A nanobody against a WXG100 family protein

The surface this nanobody covered was built from helices, with leucine, isoleucine and phenylalanine side chains lying among arginines and glutamates. It belonged to a WXG100 family type VII secretion target from Bacillales. Every structure and binding outcome here came from prediction, and none from measurement.

The target sequence was: MMDDKKISQYLNDIQNLSAAESELDTFIGSLREAQLKYRDSIEQLYSWKAGEAKERASQWSADFFLELSKKIHRLEDKRYDIIQTRKRLDSLMRAEINSGPKW

The starting nanobody was: QVQLQESGGGLVQAGGSLRLSCAASGSLTSDDLVGWYRQAPGKQRELVAVILGIVTAYADSVKGRFTISRDNAKNTVYLQMDSLRPEDTAVYYCNAENLSAGLGSYWGQGTQVTVSS

Modelled complex:
């Protein structure tokens, strides 16, 4: 009885964490693609022009590029924490399933 | 599987220069985002500089003093650090991430930079 409620809560939490992990993977992938597109746009600009306009465009895009890089790494850290939590809950659930007599 | 090794850290007087190297064991491509992070005692790790292809970016605290560059033939990324200040004292880590493969990022072991006044 108490084992069933505990196991059910573990399953629900694991499923919610798995859903969050999947959504985060999709979002991180979109940000990585945006960075590659940003790189391509800036490199194309460099191939067409030199001088003052190129320097100013580079400064504006560099600030955004840096902040996007920070955001990607913060999200990857969060994804790692979600994965570790899900793994820990799976371990605890398996231990609960395997422990004690069931009346 | 890319392994990263930092080198070039050490003790330097304020106003001096150091060049850090991040050597990759596997091939880095133009889709590999390479960054330098630093962490001082009691502080959060912070991003210092990044390079992706020819595109570079720097934290405000190091703009004009630090230069990130890449040597594709040597599979190595550099951080040239000039006009060093005591507040630049930290462990410096390099990080690489292939943005098209989606395999996550790789970190080096870190190299200590100490700037004395």

Numbering ran sequentially along each chain, without an antibody scheme. At the start, the binder's CDR1 loop met target L36, R39 and F65, while CDR2 spread over R39, I42, E43, Y46 and F65. CDR3 lay by target R32, Q35, L36 and E76, and the framework covered L66, K70 and H73. Each step made swaps in the best nanobody so far, called the reference, and was compared with it.

The first step was S30L + Y58W. S30 in CDR1 had a backbone hydrogen bond to target R39, and Y58 in CDR2 only grazed L66. The pair was predicted to be severely damaging. The model could not place the variant reliably, so no contacts explained the loss, and the starting design remained the reference.

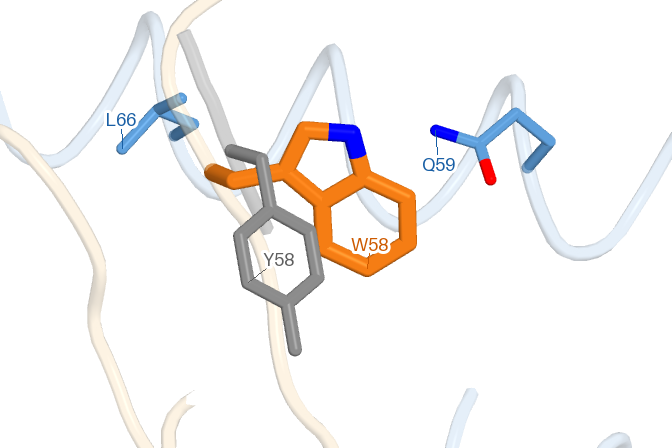
Y58W is shown near target Q59 and L66, with the old side chain gray, the new one orange and target residues blue. The close-ups each come from a single predicted structure, whose polar contacts are dashed; only those that persist from model to model count as bonds in the text.

Next came S30H + L99E. S30 bonded to target R39 through the backbone, and L99 in CDR3 rested against R32, Q35 and L36. The change was predicted to be tolerated, and the reference stood. H30 kept the bond and added one to target E43, while E99 formed a salt bridge with R32 but left Q35. The polar gains may have merely offset lost packing.

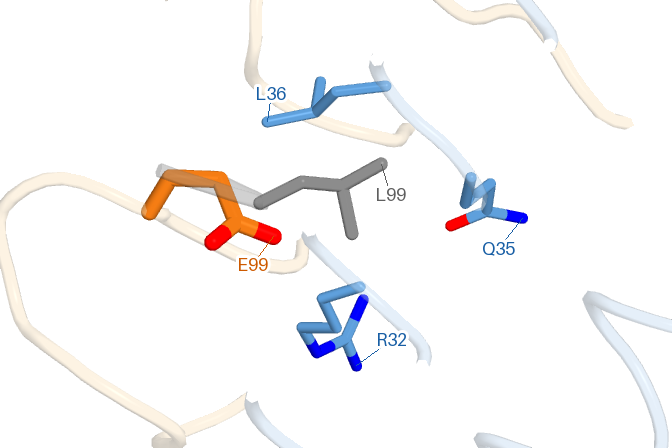
L99->E is shown with target R32, Q35 and L36.

E97->K + G104->D altered CDR3. E97 had a salt bridge to target R32 but sat near the like charge of E76, and G104 only brushed R32. This step was predicted to boost binding and became the reference. K97 lay against target R32 and paired with E76, D104 still hardly met R32, and binder L103 gained contacts with D25, I28 and R32. Turning repulsion at E76 into attraction was the likely reason, although the swaps were not separated.

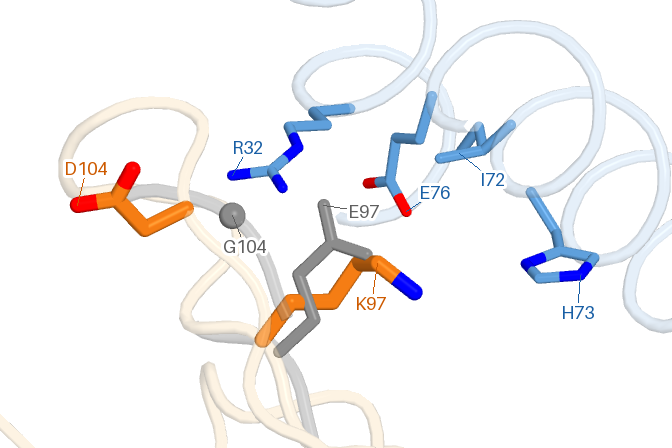
E97->K and G104->D are shown with target R32, I72, H73 and E76.

L33->Y + L99->E replaced two leucines, the first on target F65 and the second on R32, Q35 and L36. Predicted binding was essentially unchanged, and neither swap was kept. Y33 met target S69 instead, E99 held only L36, and binder L52 also reached L36. Neither leucine seemed indispensable.

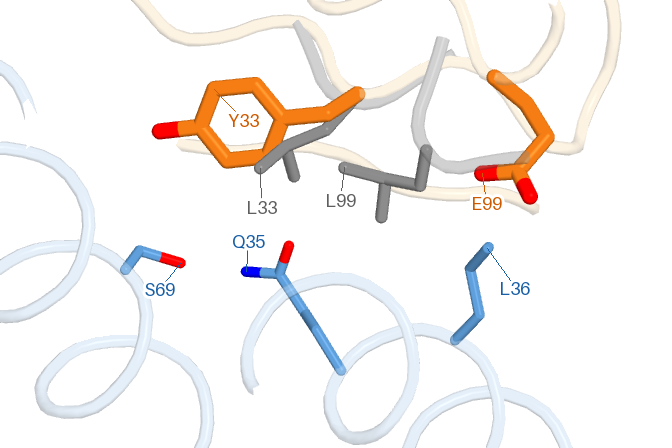
L33->Y and L99->E appear with target Q35, L36 and S69, the old binder overlaid on the new pose.

In D31->Y + L99->E, the same CDR3 swap accompanied the replacement of an aspartate that touched target L36 and formed a salt bridge with R39. The result was computed to be unfavorable. Y31 found no stable partner, E99 kept only L36, and binder S30 and V55 both lost contact with R39. Since E99 had twice been tolerated, suspicion fell on position 31.

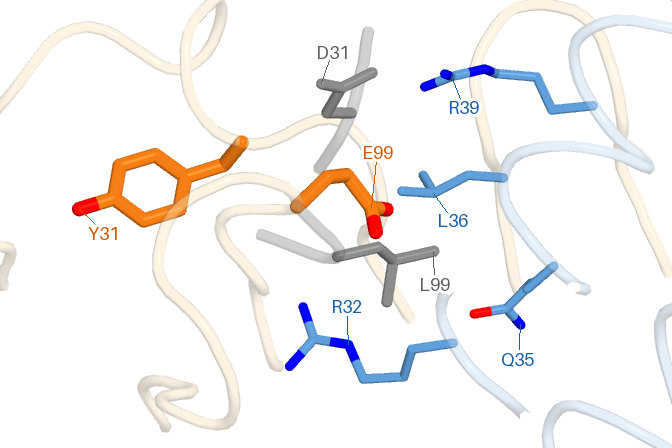
D31->Y and L99->E are shown with target R32, Q35, L36 and R39.

S30->L + A57->S changed the serine bonded to target R39 and a CDR2 alanine nestled against A62 and L66. This variant was far less likely to bind, by the model, and had no dependable placement to inspect. Both designs carrying L30 had now fared badly, which implicated that leucine, though each had a second swap.

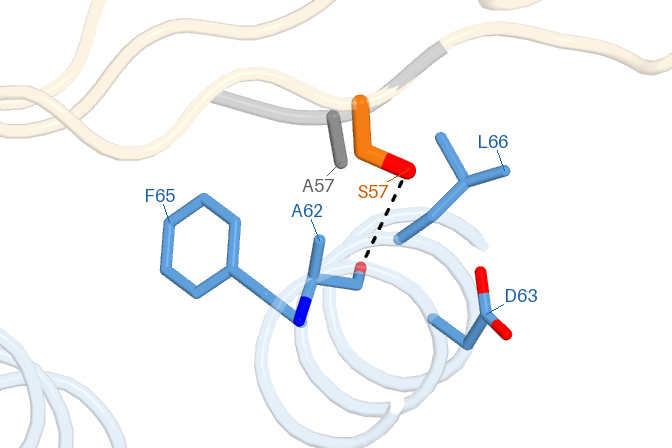
A57->S is shown among target A62, D63, F65 and L66.

The following step was V50->P + S100->H. V50 sat on target F65, and S100 had only a glancing contact with L36. The swaps were computed to be neutral and were not retained. P50 touched target F65, L66 and S69, and H100 settled against L36, so extra contacts alone evidently did not ensure a gain.

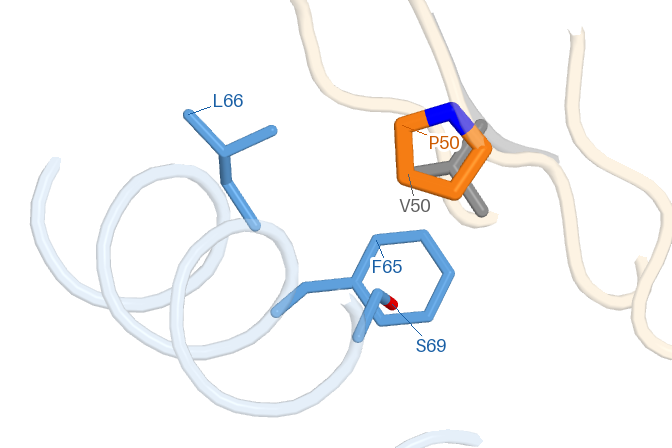
V50->P is shown with target F65, L66 and S69.

S30->M + S105->E replaced one serine bonded to target R39 and another just within reach of E76. Both were predicted to be tolerated together, leaving the reference in place. M30 preserved the backbone bond, E105 brought a like charge near target E76, and binder I54 lost its bond to E43. With histidine and methionine both accepted at position 30, size alone could not explain the leucine results.

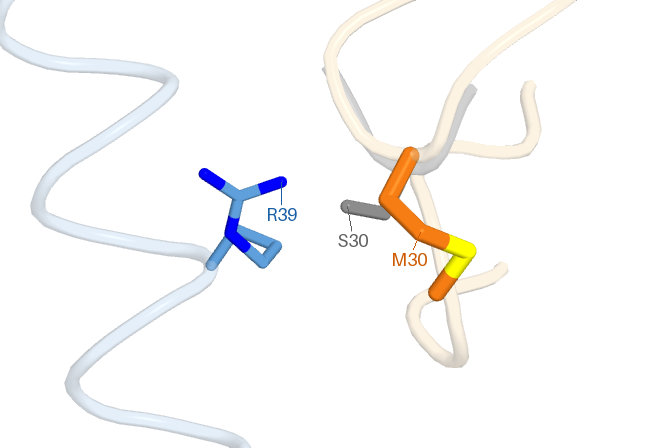
S30->M is shown beside target R39.

Then came D31->M + V55->A. D31 paired with target R39, and V55 lay against R39, I42 and F65. The variant was predicted to bind worse. M31 had no lasting contact, and A55 touched target Y38, I42 and F65 but left R39. Binder S30, L33 and I54 lost interactions too. Removing the charge, shrinking the valine, or both may have loosened this region.

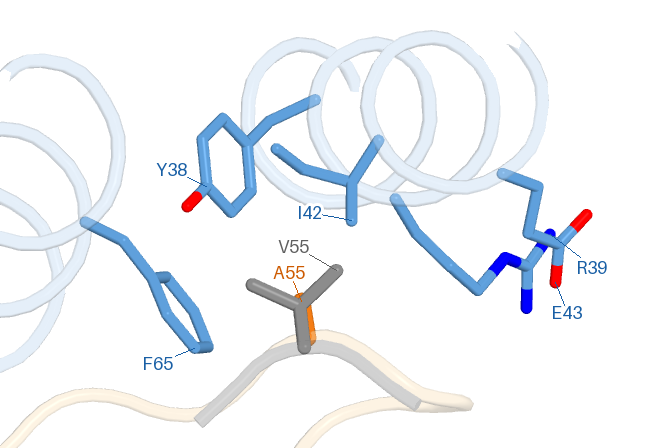
V55->A is shown with target Y38, R39, I42, E43 and F65.

L33->I + I54->H changed a residue on target F65 and one that leaned on E43 and Y46, with a backbone bond to E43. The design was about as likely to bind as before, by the model, and was set aside. I33 stayed on F65, H54 kept its contacts and added a hydrogen bond to E43, and binder K97 slipped off R32. Position 54 apparently had room for a polar ring.

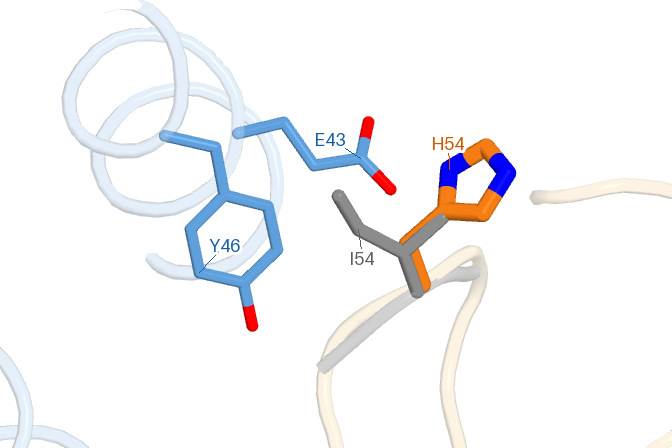
I54->H is shown with target E43 and Y46.

D31->R + L52->F reversed the charge facing target R39 and enlarged a leucine that touched Q35, R39 and F65. This was predicted to diminish binding. R31 kept target L36 but lost the salt bridge, while F52 lay on L36, R39 and F65. Three different replacements of D31 had now accompanied losses, suggesting that its negative charge mattered.

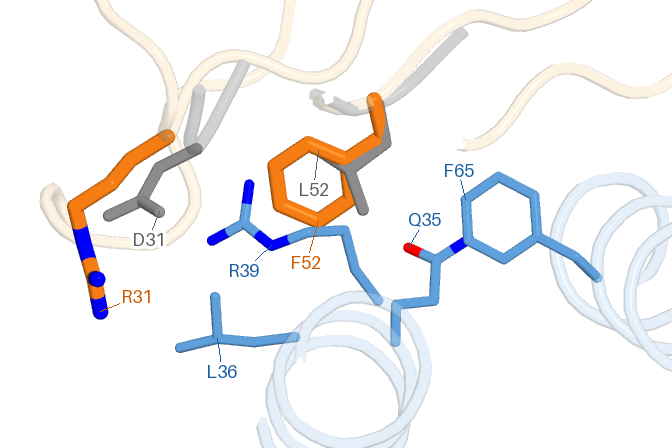
D31->R and L52->F are shown with target Q35, L36, R39 and F65.

N98->H + G102->A involved two CDR3 residues with backbone hydrogen bonds to target R32. The computed outcome was little different, so the reference stayed. A102 retained its bond, H98 only skimmed R32, and binder I54 lost its bond to E43. The bond from position 98 therefore looked dispensable.

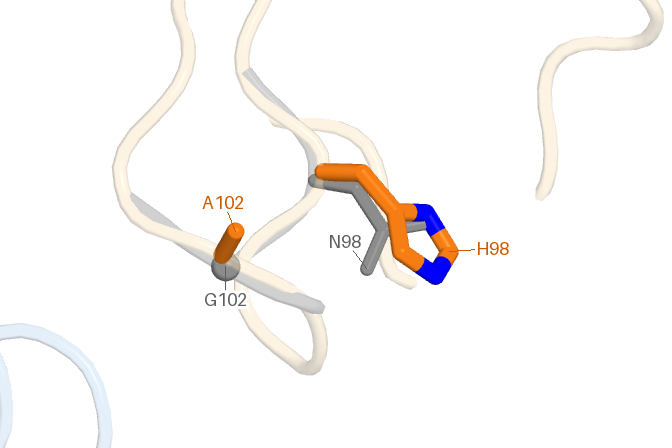
N98->H and G102->A are shown with no target residue near enough to draw.

K97->L + S105->V replaced the lysine that touched target R32 and paired with E76, along with a serine at the fringe of E76. The step was predicted to be damaging. L97 still touched both target residues but could form no salt bridge, V105 had no steady partner, and binder L103 lost I28. This supported the idea that position 97 contributed through charge as well as packing.

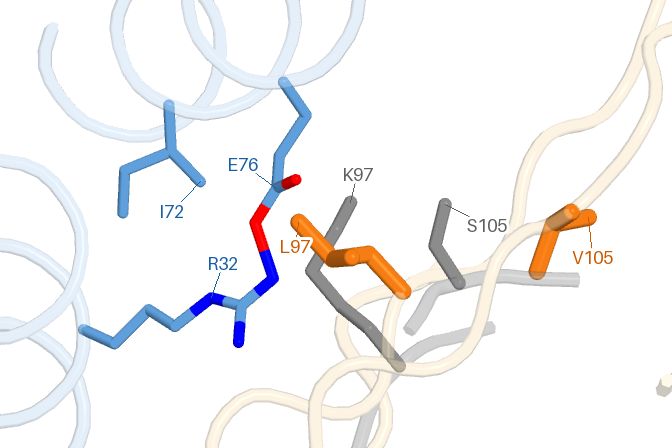
K97->L and S105->V are shown with target R32, I72 and E76.

In G53->N + L99->Y, the old glycine scarcely reached target E43, and the leucine covered R32, Q35 and L36. The pair was predicted to be advantageous and became the reference. N53 hydrogen bonded to target E43, although binder I54 lost its own bond there. Y99 kept the leucine's partners and added a hydrogen bond to Q35. Tyrosine plausibly suited this mixed patch by offering both a broad ring and a polar tip.

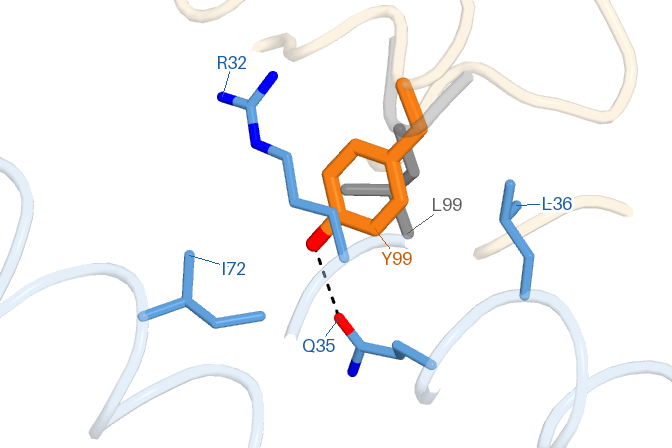
L99->Y is shown with target R32, Q35, L36 and I72.

I54->L + L103->V reshaped two hydrophobic side chains. I54 rested on target E43 and Y46, and L103 on D25, I28, R32 and R79. The change was computed to be favorable, and both swaps entered the reference. L54 kept its packing and made backbone bonds to target E43 and Y46. V103 touched D25, I28 and R79 with a backbone bond to R32, while binder D104 gained a backbone bond to R32 and a salt bridge with R79. The new shapes may have let both loops sit more snugly.

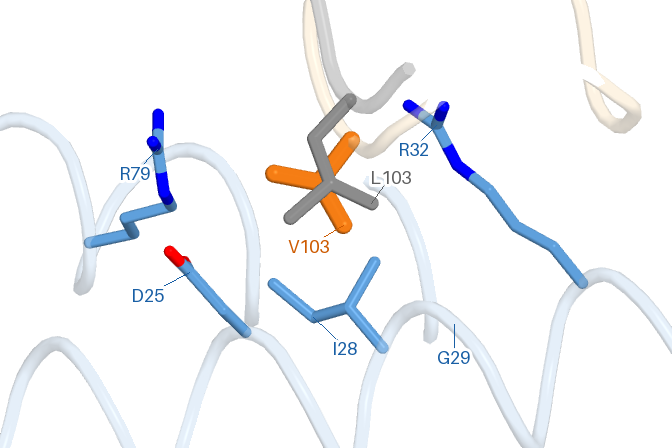
L103->V is shown with target D25, I28, G29, R32 and R79.

L54->D + Y99->Q replaced the leucine on target E43 and Y46 and the tyrosine on R32, Q35 and L36. The variant was less likely to bind, by the model. D54 put a negative charge beside target E43 and lost the backbone bond to it. Q99 bonded to target E33 but kept only L36 of the former partners, and binder Y37 lost its bond to H73. Repulsion and reduced packing could both have contributed.

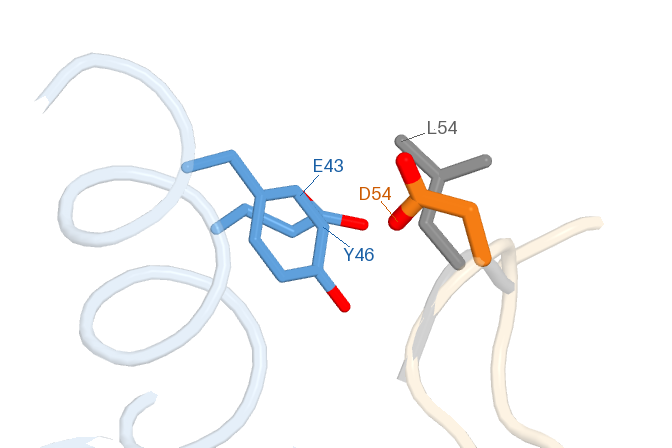
L54->D is shown beside target E43 and Y46.

N53->G + V103->L restored two original residues. N53 had bonded to target E43, and V103 had met D25, I28, R32 and R79. The reversal was predicted to be tolerated, and the reference was unchanged. G53 gave up the hydrogen bond, while L103 covered the same target residues as the valine. Because this variant still carried Y99 and L54, those two probably supplied most of the earlier gains.

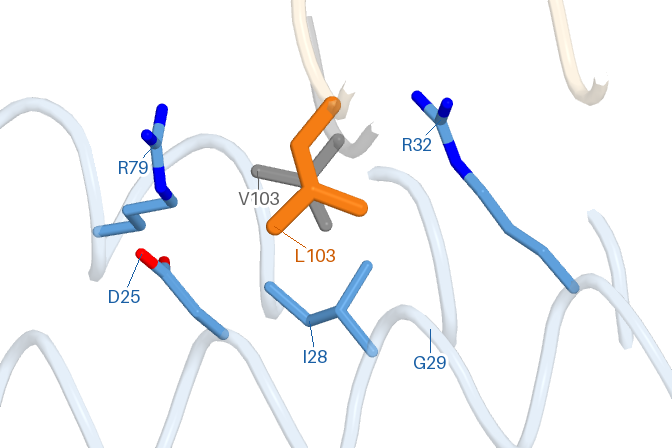
V103->L is shown with target D25, I28, G29, R32 and R79.

V55->G + Y99->S changed the valine lying on target R39, I42, E43 and F65 and the tyrosine on R32, Q35 and L36. The design was predicted to bind far worse. No trustworthy bound arrangement emerged, so lost packing in two loops at once was a plausible explanation that contacts could not confirm.

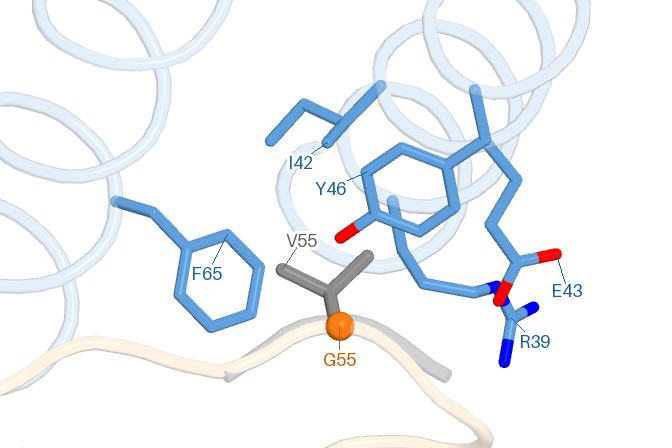
V55->G appears with target R39, I42, E43, Y46 and F65, the variant overlaid on the earlier design's pose.

The best design overall carried G53->N + I54->L + E97->K + L99->Y + L103->V + G104->D, and it was predicted to bind far better than the start, with a confidently modelled interface.

Its sequence was: QVQLQESGGGLVQAGGSLRLSCAASGSLTSDDLVGWYRQAPGKQRELVAVILNLVTAYADSVKGRFTISRDNAKNTVYLQMDSLRPEDTAVYYCNAKNYSAGVDSYWGQGTQVTVSS

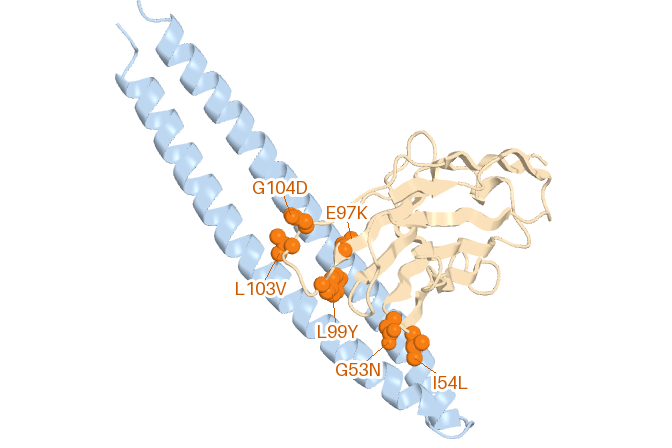
The whole final complex is shown with the target pale blue, the binder pale orange and the side chains that differ from the start as orange spheres.

Taken together, the predictions favored a binder that answered the target's charges: aspartate at 31 for target R39, lysine at 97 for E76 and, less certainly, aspartate at 104 for R79. Between those pairs they favored good packing, with valine at 55 on target I42 and F65, leucine at 54 against E43 and Y46, and tyrosine at 99 across R32, Q35 and L36. Either valine or leucine served at 103, and binder positions 33, 50 and 53 accepted the alternatives tried.

The predictions disfavored designs that lost the charge at 31 or 97, placed an acid at 54 beside target E43, shrank 55, traded Y99 for glutamine or serine, or put leucine at 30. Because swaps always came in pairs, each of these preferences remained an inference, strongest where several steps agreed.